A phenylalanine on a helix of the target, with a tryptophan nearby, marks a hydrophobic patch bordered by arginines and aspartates. The target is a Roadblock/LAMTOR2 domain-containing protein from Archaea, and the binder is a 115-residue nanobody.

Target sequence: MWVTIAQQKLRSLMEDVMIGCGRWIEAIIIVSKDGSPMAYSANIDLEPDYVAAATSSIAGVTSSVLELLDSRGFDGIDIRLKEDRYLLLRSYESHYVVALTKPTPQLRFVNLALDACLSSGNEDV

Starting nanobody: QLQLVESGGGLVQAGGSMRLSCAASRNIRSDLMGWHRQAPGKQRELVAKIFSRNADYADSVKGRFTISRDNTKNTVYLQMNSLKVEDTAVYYCAAINFAEEEEYWGQGTQVTVSS

A model of the two together, with the target as the first chain:
């Protein structure tokens, strides 16, 4: 059975994110920009294929709106939800990382952990 | 409860090199470690940070500075090459522990780059 080096890298990335901010995360999924699920961890029952496609659509529409507004794109999408929860979308290489928080997360620390794991300048390895 | 002690600062000529060390009083495997600096009259700025295997740098130091750590010695390093007068500042080691929701700072070490 062959597992891609990219998939192993993404699972390691998810492990690092969960070490940093997992206590505030209800669900996290990594999706390809083409709409395929690559890895996920969730306390809820979810349909990875549907979530990945929907995530890709959100990112695509956001990019389209920004292009129409003569903007270069986005580093992330933050949606504030009811009950002081957040949906956080971050771009990472050819993927998106999407996190659904628990209520009242320590958002500063969630963002610090995501930034520390997802920084494009981290490629000494 | 984490104590951080910086060392290695001093006077160096422009174009020179210097290595700063930050000794931690406990295991730092799960901490986000960083170096910050503050020049006179300026706000403190992040210079470099490292978490797990990921390092990141301020644009002003990319290619000249390298952050690293030795988890067996509980020590973080900042190798500074091709130093410029503009790098003159007090350099602080910082740690963020996400599980504790705590932020820790060292006392700082002066780096002075003369022309």
């Amino acid at each position: 059975m062959w597992v891609t080096i990219a998939q192993q890298k993404l699972r390691s990335l998810m492990e690092d994110v969960m070490i940093g901010c997992g206590r505030w995360i209800e669900a996290i999924i990594i999706v390809s920009k083409d709409g395929s699920p690559m890895a996920y961890s969730a306390n809820i029952d979810l349909e990875p294929d549907y979530v990945a496609a929907a995530t890709s659509s959100i990112a695509g529409v956001t990019s389209s709106v920004l292009e129409l507004l003569d903007s270069r794109g986005f580093d992330g999408i933050d949606i504030r939800l009811k009950e002081d929860r957040y949906l956080l979308l971050r771009s990472y290489e050819s993927h998106y990382v999407v996190a659904l928080t628990k209520p009242t997360p320590q958002l500063r620390f969630v963002n610090l952990a995501l930034d520390a794991c997802l920084s494009s300048g981290n490629e000494d390895v | 409860q984490l104590q951080l002690v910086e060392s290695g600062g001093g006077l160096v000529q422009a174009g020179g090199s210097m290595r700063l060390s930050c000794a931690a009083s406990r295991n730092i495997r799960s901490d986000l470690m960083g170096w910050h600096r503050q020049a006179p009259g300026k706000q403190r700025e992040l210079v470099a940070k490292i978490f797990s295997r990921n390092a990141d740098y301020a644009d002003s130091v990319k290619g000249r500075f390298t952050i690293s750590r030795d988890n067996t010695k509980n020590t973080v390093y900042l190798q500074m090459n091709s130093l410029k007068v503009e790098d003159t500042a007090v350099y602080y080691c910082a740690a963020i522990n996400f599980a504790e929701e705590e932020e820790y700072w060292g006392q700082g070490t002066q780096v002075t780059v003369s022309s």

Every structure and outcome here comes from prediction, and no affinity has been measured. Numbering is sequential along each chain rather than by an antibody scheme.

In the starting model, CDR3 covers that phenylalanine, target F109, and reaches target W24, R23 and R108. CDR2 lies across target G20, A116 and C117 and makes polar contacts with D16 and D115. Each variant is built on and compared with the working design, meaning the best design so far.

## Variant 1: E102W

E102W, in CDR3, underperforms the starting design in silico by a wide margin. The glutamate only grazes target F109, and the tryptophan variant cannot be placed reliably on the target. So light an original contact does not explain so large a loss.

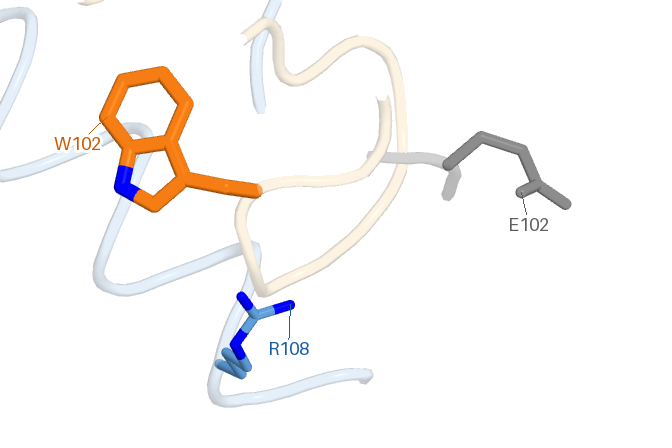
E102W laid onto the earlier design's pose, with the old side chain gray, the new one orange and target R108 blue. Only one of the repeated predictions is pictured each time, with dashes for its possible hydrogen bonds; the text counts only contacts that most of the models share.

## Variant 2: E101R

With E101R, next door in CDR3, predicted affinity is far lower. Binder E101 forms a salt bridge with target R23 and lies against W24, Q106 and F109. The arginine variant has no dependable binding mode, plausibly because reversing the charge turns attraction to R23 into repulsion.

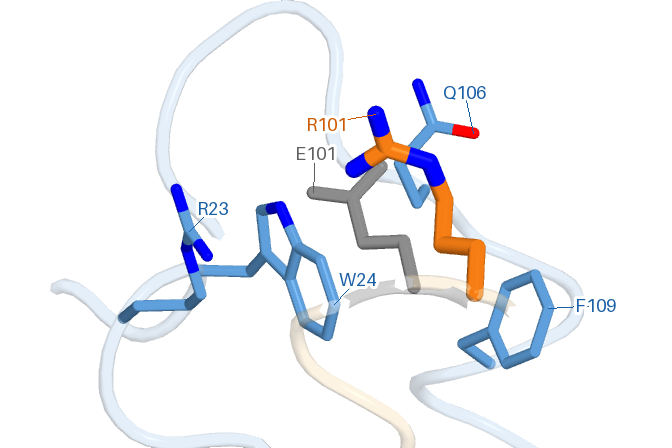
E101R with target R23, W24, Q106 and F109.

## Variant 3: K49V+E101D

The pair K49V+E101D is predicted to bind much more weakly. Both original residues make salt bridges, K49 in CDR2 with target D115 and E101 with target R23. Valine removes the charge, while aspartate keeps it on a shorter arm. The complex is no longer well defined, and either mutation could be responsible.

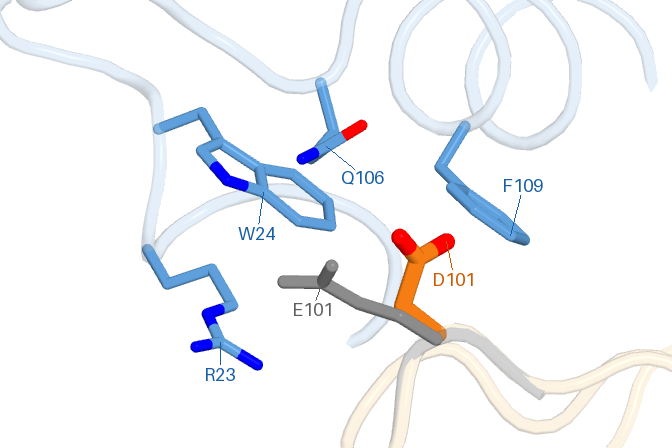
E101D laid onto the earlier design's pose, beside target R23, W24, Q106 and F109.

## Variant 4: A55N+F98Q

Predicted affinity falls sharply with A55N+F98Q. In the working design, A55 in CDR2 makes a backbone hydrogen bond to target N122, and F98 in CDR3 sits among target G20, F109, L112 and A113. I suspect the polar glutamine is a poor match for that nonpolar surface, but the variant gives no trustworthy structure and the two effects cannot be separated.

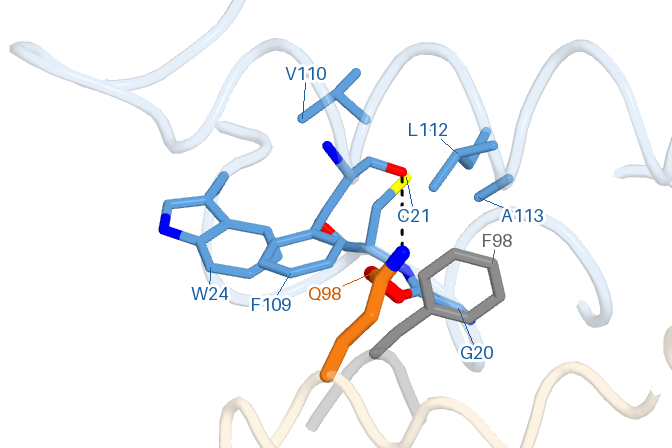
F98Q among target residues including G20, W24, F109, L112 and A113.

## Variant 5: E101W

E101W underperforms heavily in silico. Tryptophan might seem a good partner for target W24 and F109, but it is bulky and cannot replace the salt bridge to R23. The nanobody's placement becomes uncertain, and I infer that this position needs the carboxylate more than extra aromatic surface.

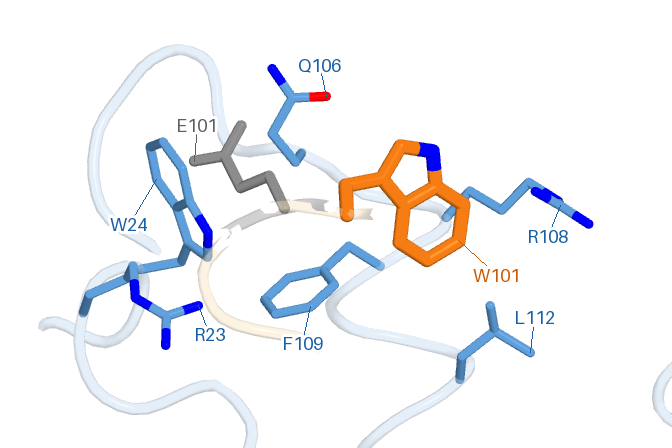
E101W with target R23, W24, Q106, R108, F109 and L112.

## Variant 6: F51M

In CDR2, F51M lowers predicted affinity. The phenylalanine rests on target G20, A116 and C117, small residues that let a flat ring come close to the helices. Methionine is also hydrophobic, but its flexible chain probably covers this surface less well, although the model is too uncertain to show it.

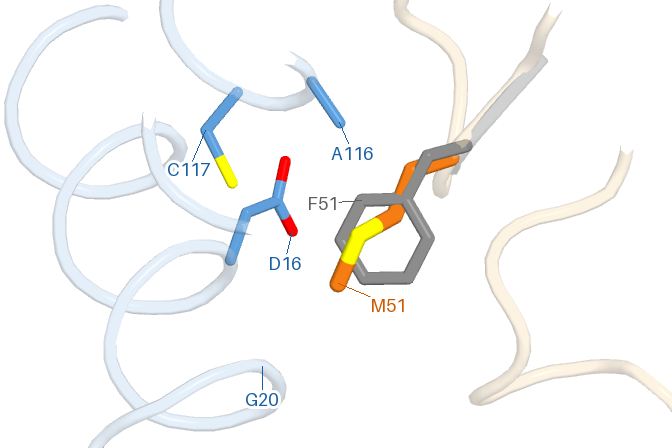
F51M beside target D16, G20, A116 and C117.

## Variant 7: N54G

The N54G variant is predicted to bind more weakly. The asparagine, in CDR2, leans on target N122, and with glycine no convincing complex emerges. Losing that side-chain contact could be the cost, as could the added freedom of the loop backbone.

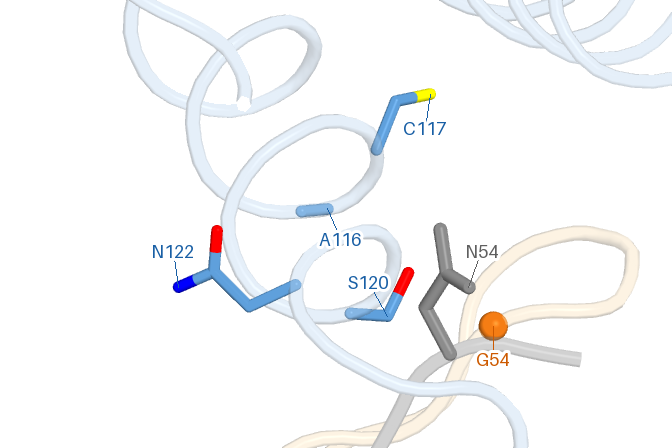
N54G near target A116, C117, S120 and N122.

## Variant 8: N54Y

At the same position, N54Y outperforms the starting design in silico and becomes the working design. Tyrosine keeps the contact with target N122, extends onto L13, D16 and C117, and hydrogen-bonds to D16. Elsewhere, binder L32 picks up target L112. A ring with a polar tip seems well suited to a spot that mixes hydrophobic surface with a carboxylate.

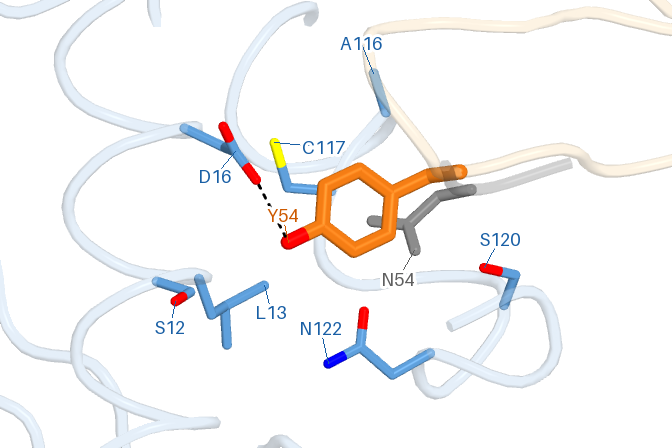
N54Y among target residues including L13, D16, C117 and N122.

## Variant 9: F98L

Back in CDR3, F98L gives a much lower predicted affinity. The phenylalanine spans target G20, F109, L112 and A113, whereas the leucine variant finds no clear seat on the target. Hydrophobicity alone appears insufficient, perhaps because a smaller, branched side chain cannot reproduce the broad face of a ring.

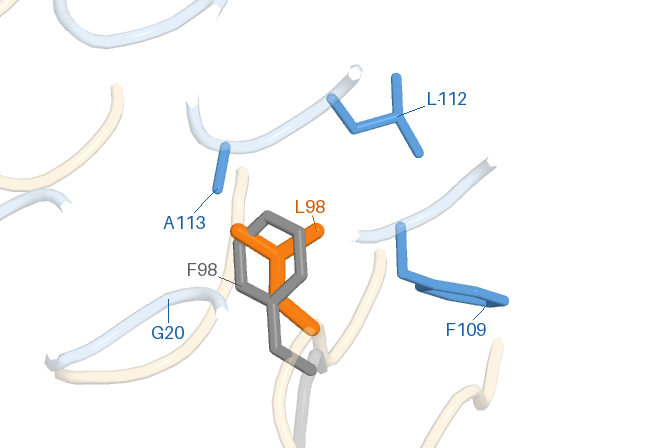
F98L with target G20, F109, L112 and A113.

## Variant 10: R53L

R53L, in CDR2, underperforms in silico. In the working design the arginine forms a salt bridge with target D16 and lies against V125, while leucine holds no consistent contact with the target. It probably lacks both the reach and the charge to engage this edge of the site.

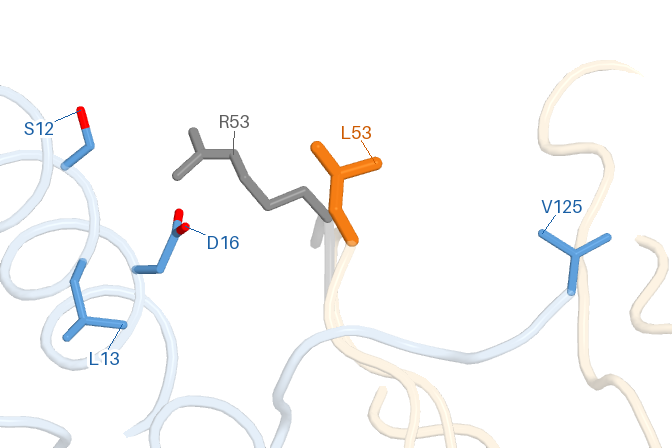
R53L with target S12, L13, D16 and V125.

## Variant 11: S30A+E101D

Together, S30A+E101D are predicted to weaken binding greatly. Binder S30, in CDR1, only brushes target I19, whereas E101 pairs with R23 and rests on W24 and F109. The new contacts cannot be read with confidence. Both variants containing E101D fare poorly, which suggests that aspartate is too short, but neither tests it alone.

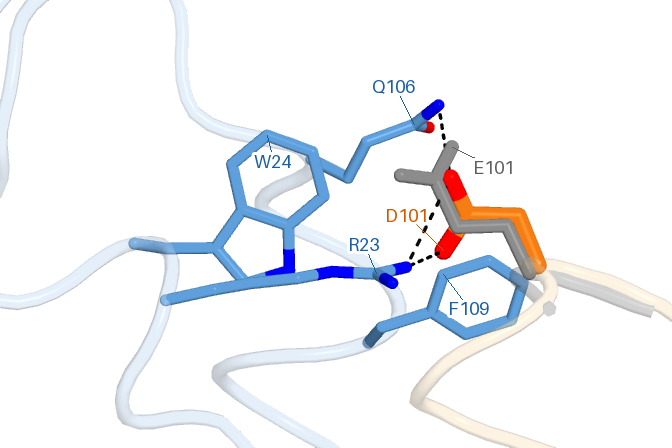
E101D beside target R23, W24, Q106 and F109.

## Variant 12: I96L

For I96L, in CDR3, predicted affinity is far lower. The isoleucine sits against target F109 and L112, and its isomer leaves the binding mode unresolved. Since size and hydrophobicity hardly change, the likely issue is shape: branching at the beta carbon may fit this surface or help hold the base of the loop.

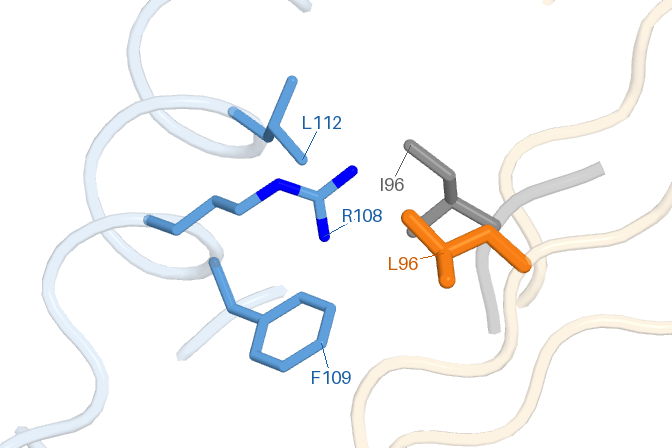
I96L with target R108, F109 and L112.

## Variant 13: F98W

F98W is predicted to bind far more weakly than the working design. Yet tryptophan touches the same target residues as phenylalanine, G20, F109, L112 and A113. Binder F51 even gains a contact with target I19, and R53 a hydrogen bond to target S12. The contacts do not explain the loss, though the results for leucine and tryptophan together suggest a narrow tolerance for size and shape.

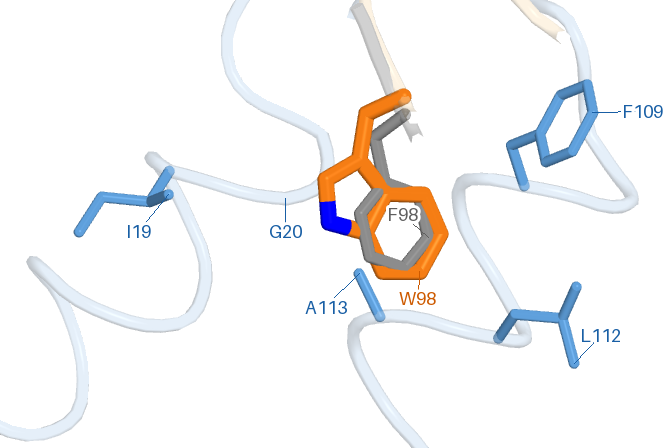
F98W among target I19, G20, F109, L112 and A113.

## Variant 14: S52R

With S52R, in CDR2, predicted affinity is much higher, and the mutation joins N54Y in the working design. Serine offers target D16 a hydrogen bond, while arginine makes a salt bridge with it and lies along both D16 and I19. The gain probably comes from combining a complementary charge with a side chain long enough to cover neighbouring nonpolar surface.

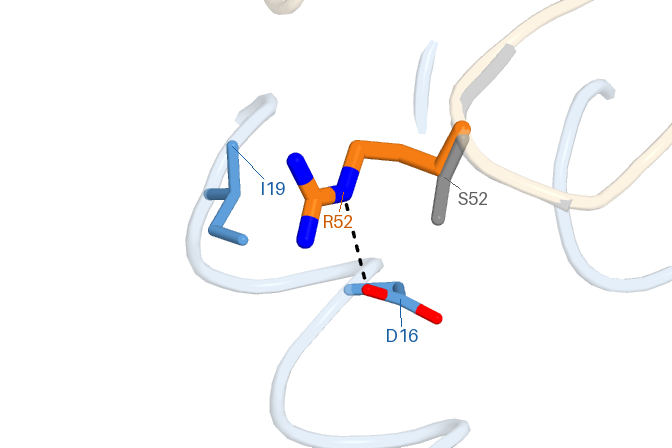
S52R beside target D16 and I19.

## Variant 15: L32N+I50T

The double mutation L32N+I50T underperforms in silico. Binder L32 in CDR1 rests on target L112, and I50 in CDR2 on target V125. Their polar replacements merely skim A116 and V125, respectively, and binder I96 loses target L112.

New contacts do appear, with binder R53 hydrogen-bonding to target S12, F98 reaching target A116, and the A99 backbone bonding to that of target G20. These apparently fail to offset the lost hydrophobic packing, but each mutation's share is unknown.

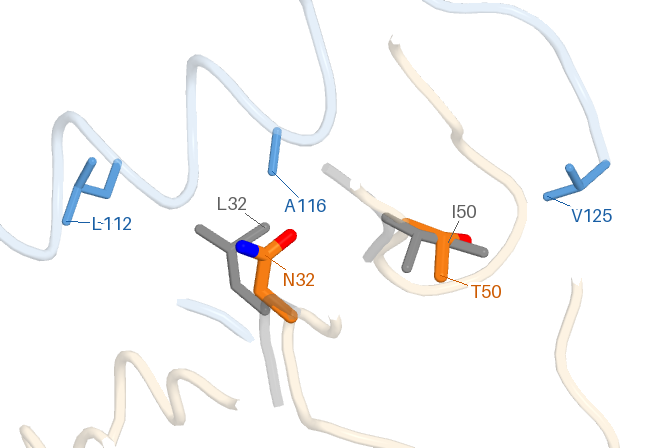
L32N+I50T with target L112, A116 and V125.

## Variant 16: K49Y

K49Y brings a large drop in predicted affinity. The lysine's salt bridge with target D115 gives way to a hydrogen bond from tyrosine to the D115 backbone, plus packing against A116. Charge pairing seems to be worth more here than what the ring adds.

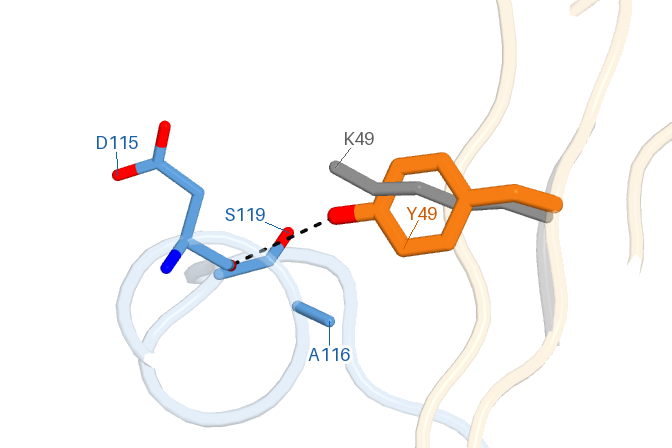
K49Y near target D115, A116 and S119.

## Variant 17: A99E

A99E, in CDR3, leaves predicted affinity about the same, so the working design is unchanged. Alanine and glutamate both make a backbone hydrogen bond to target R23. The new carboxylate forms no salt bridge, which may be why the swap matters so little.

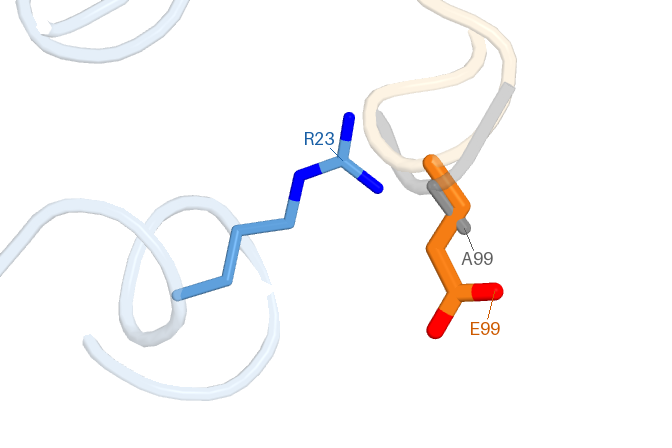
A99E beside target R23.

## Variant 18: S30N+A99E

The combination S30N+A99E is predicted to bind more tightly, and both mutations enter the working design. Where serine barely reaches target I19, asparagine settles against it, while position 99 keeps its backbone bond to target R23. Because A99E alone makes little difference, S30N is the likely source of the gain, although it could depend on having the glutamate present.

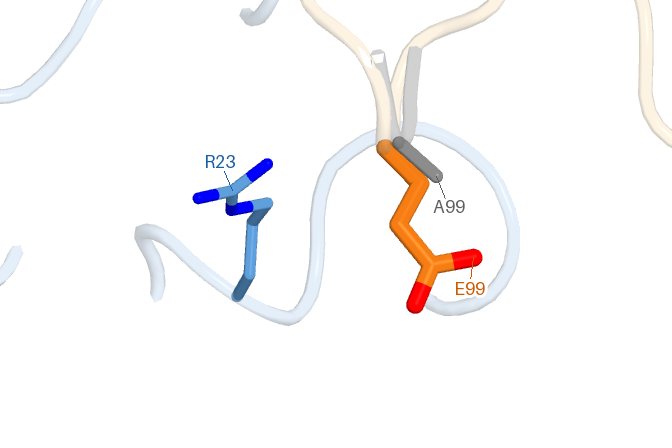
The A99E mutation of this pair, with target R23.

## Variant 19: R52S

Restoring the original serine with R52S lowers predicted affinity, so arginine stays. Serine still touches target D16 and hydrogen-bonds to it, but the salt bridge and this position's contact with I19 are gone. This supports the earlier reading that charge and reach are useful here.

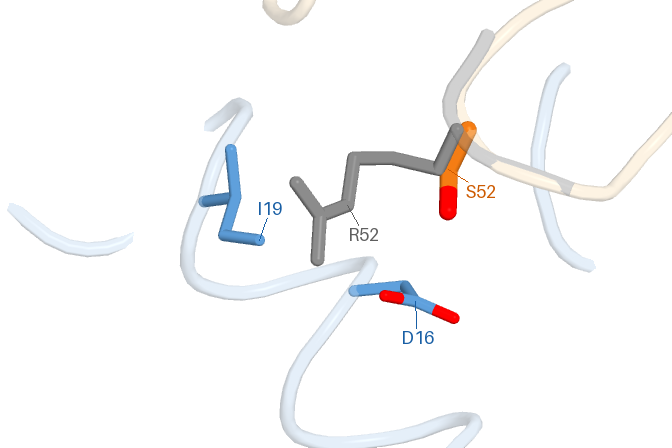
R52S with target D16 and I19.

## The final design

The best design overall is variant 18, which carries S30N+S52R+N54Y+A99E. It is predicted to bind far more tightly than the starting nanobody, and its interface is modelled with confidence.

Final sequence: QLQLVESGGGLVQAGGSMRLSCAASRNIRNDLMGWHRQAPGKQRELVAKIFRRYADYADSVKGRFTISRDNTKNTVYLQMNSLKVEDTAVYYCAAINFEEEEEYWGQGTQVTVSS

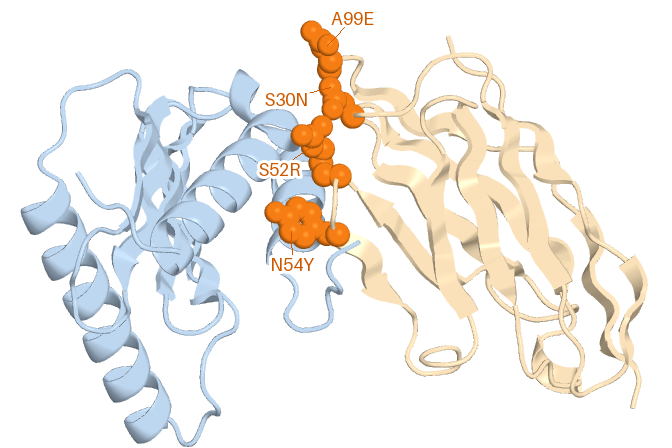
The whole final complex, with the target pale blue, the binder pale orange and side chains that differ from the start as orange spheres.

## What this target wants from a binder

Over the hydrophobic patch around target F109 and L112, the predictions favor closely fitted side chains in CDR3: isoleucine at 96 and phenylalanine at 98. Beside them, they favor phenylalanine at binder position 51, against target A116 and C117, and keeping the hydrophobic pair L32 and I50.

Around the rim, they favor complementary charges on long side chains. Binder E101 pairs with target R23, K49 with target D115, and both R52 and R53 with target D16. Binder E103 also pairs with target R108, though no variant tests it. Tyrosine at 54 adds packing and a hydrogen bond near target D16, and asparagine at 30 probably helps by reaching target I19. Position 99 acts through its backbone and accepts alanine or glutamate.

The predictions argue against trading those salt bridges for hydrophobic bulk, reversing the charge at 101, or putting glycine at 54 or tryptophan at 102. They also discourage seemingly conservative swaps at 51, 96 and 98, where shape appears to matter as well as hydrophobicity.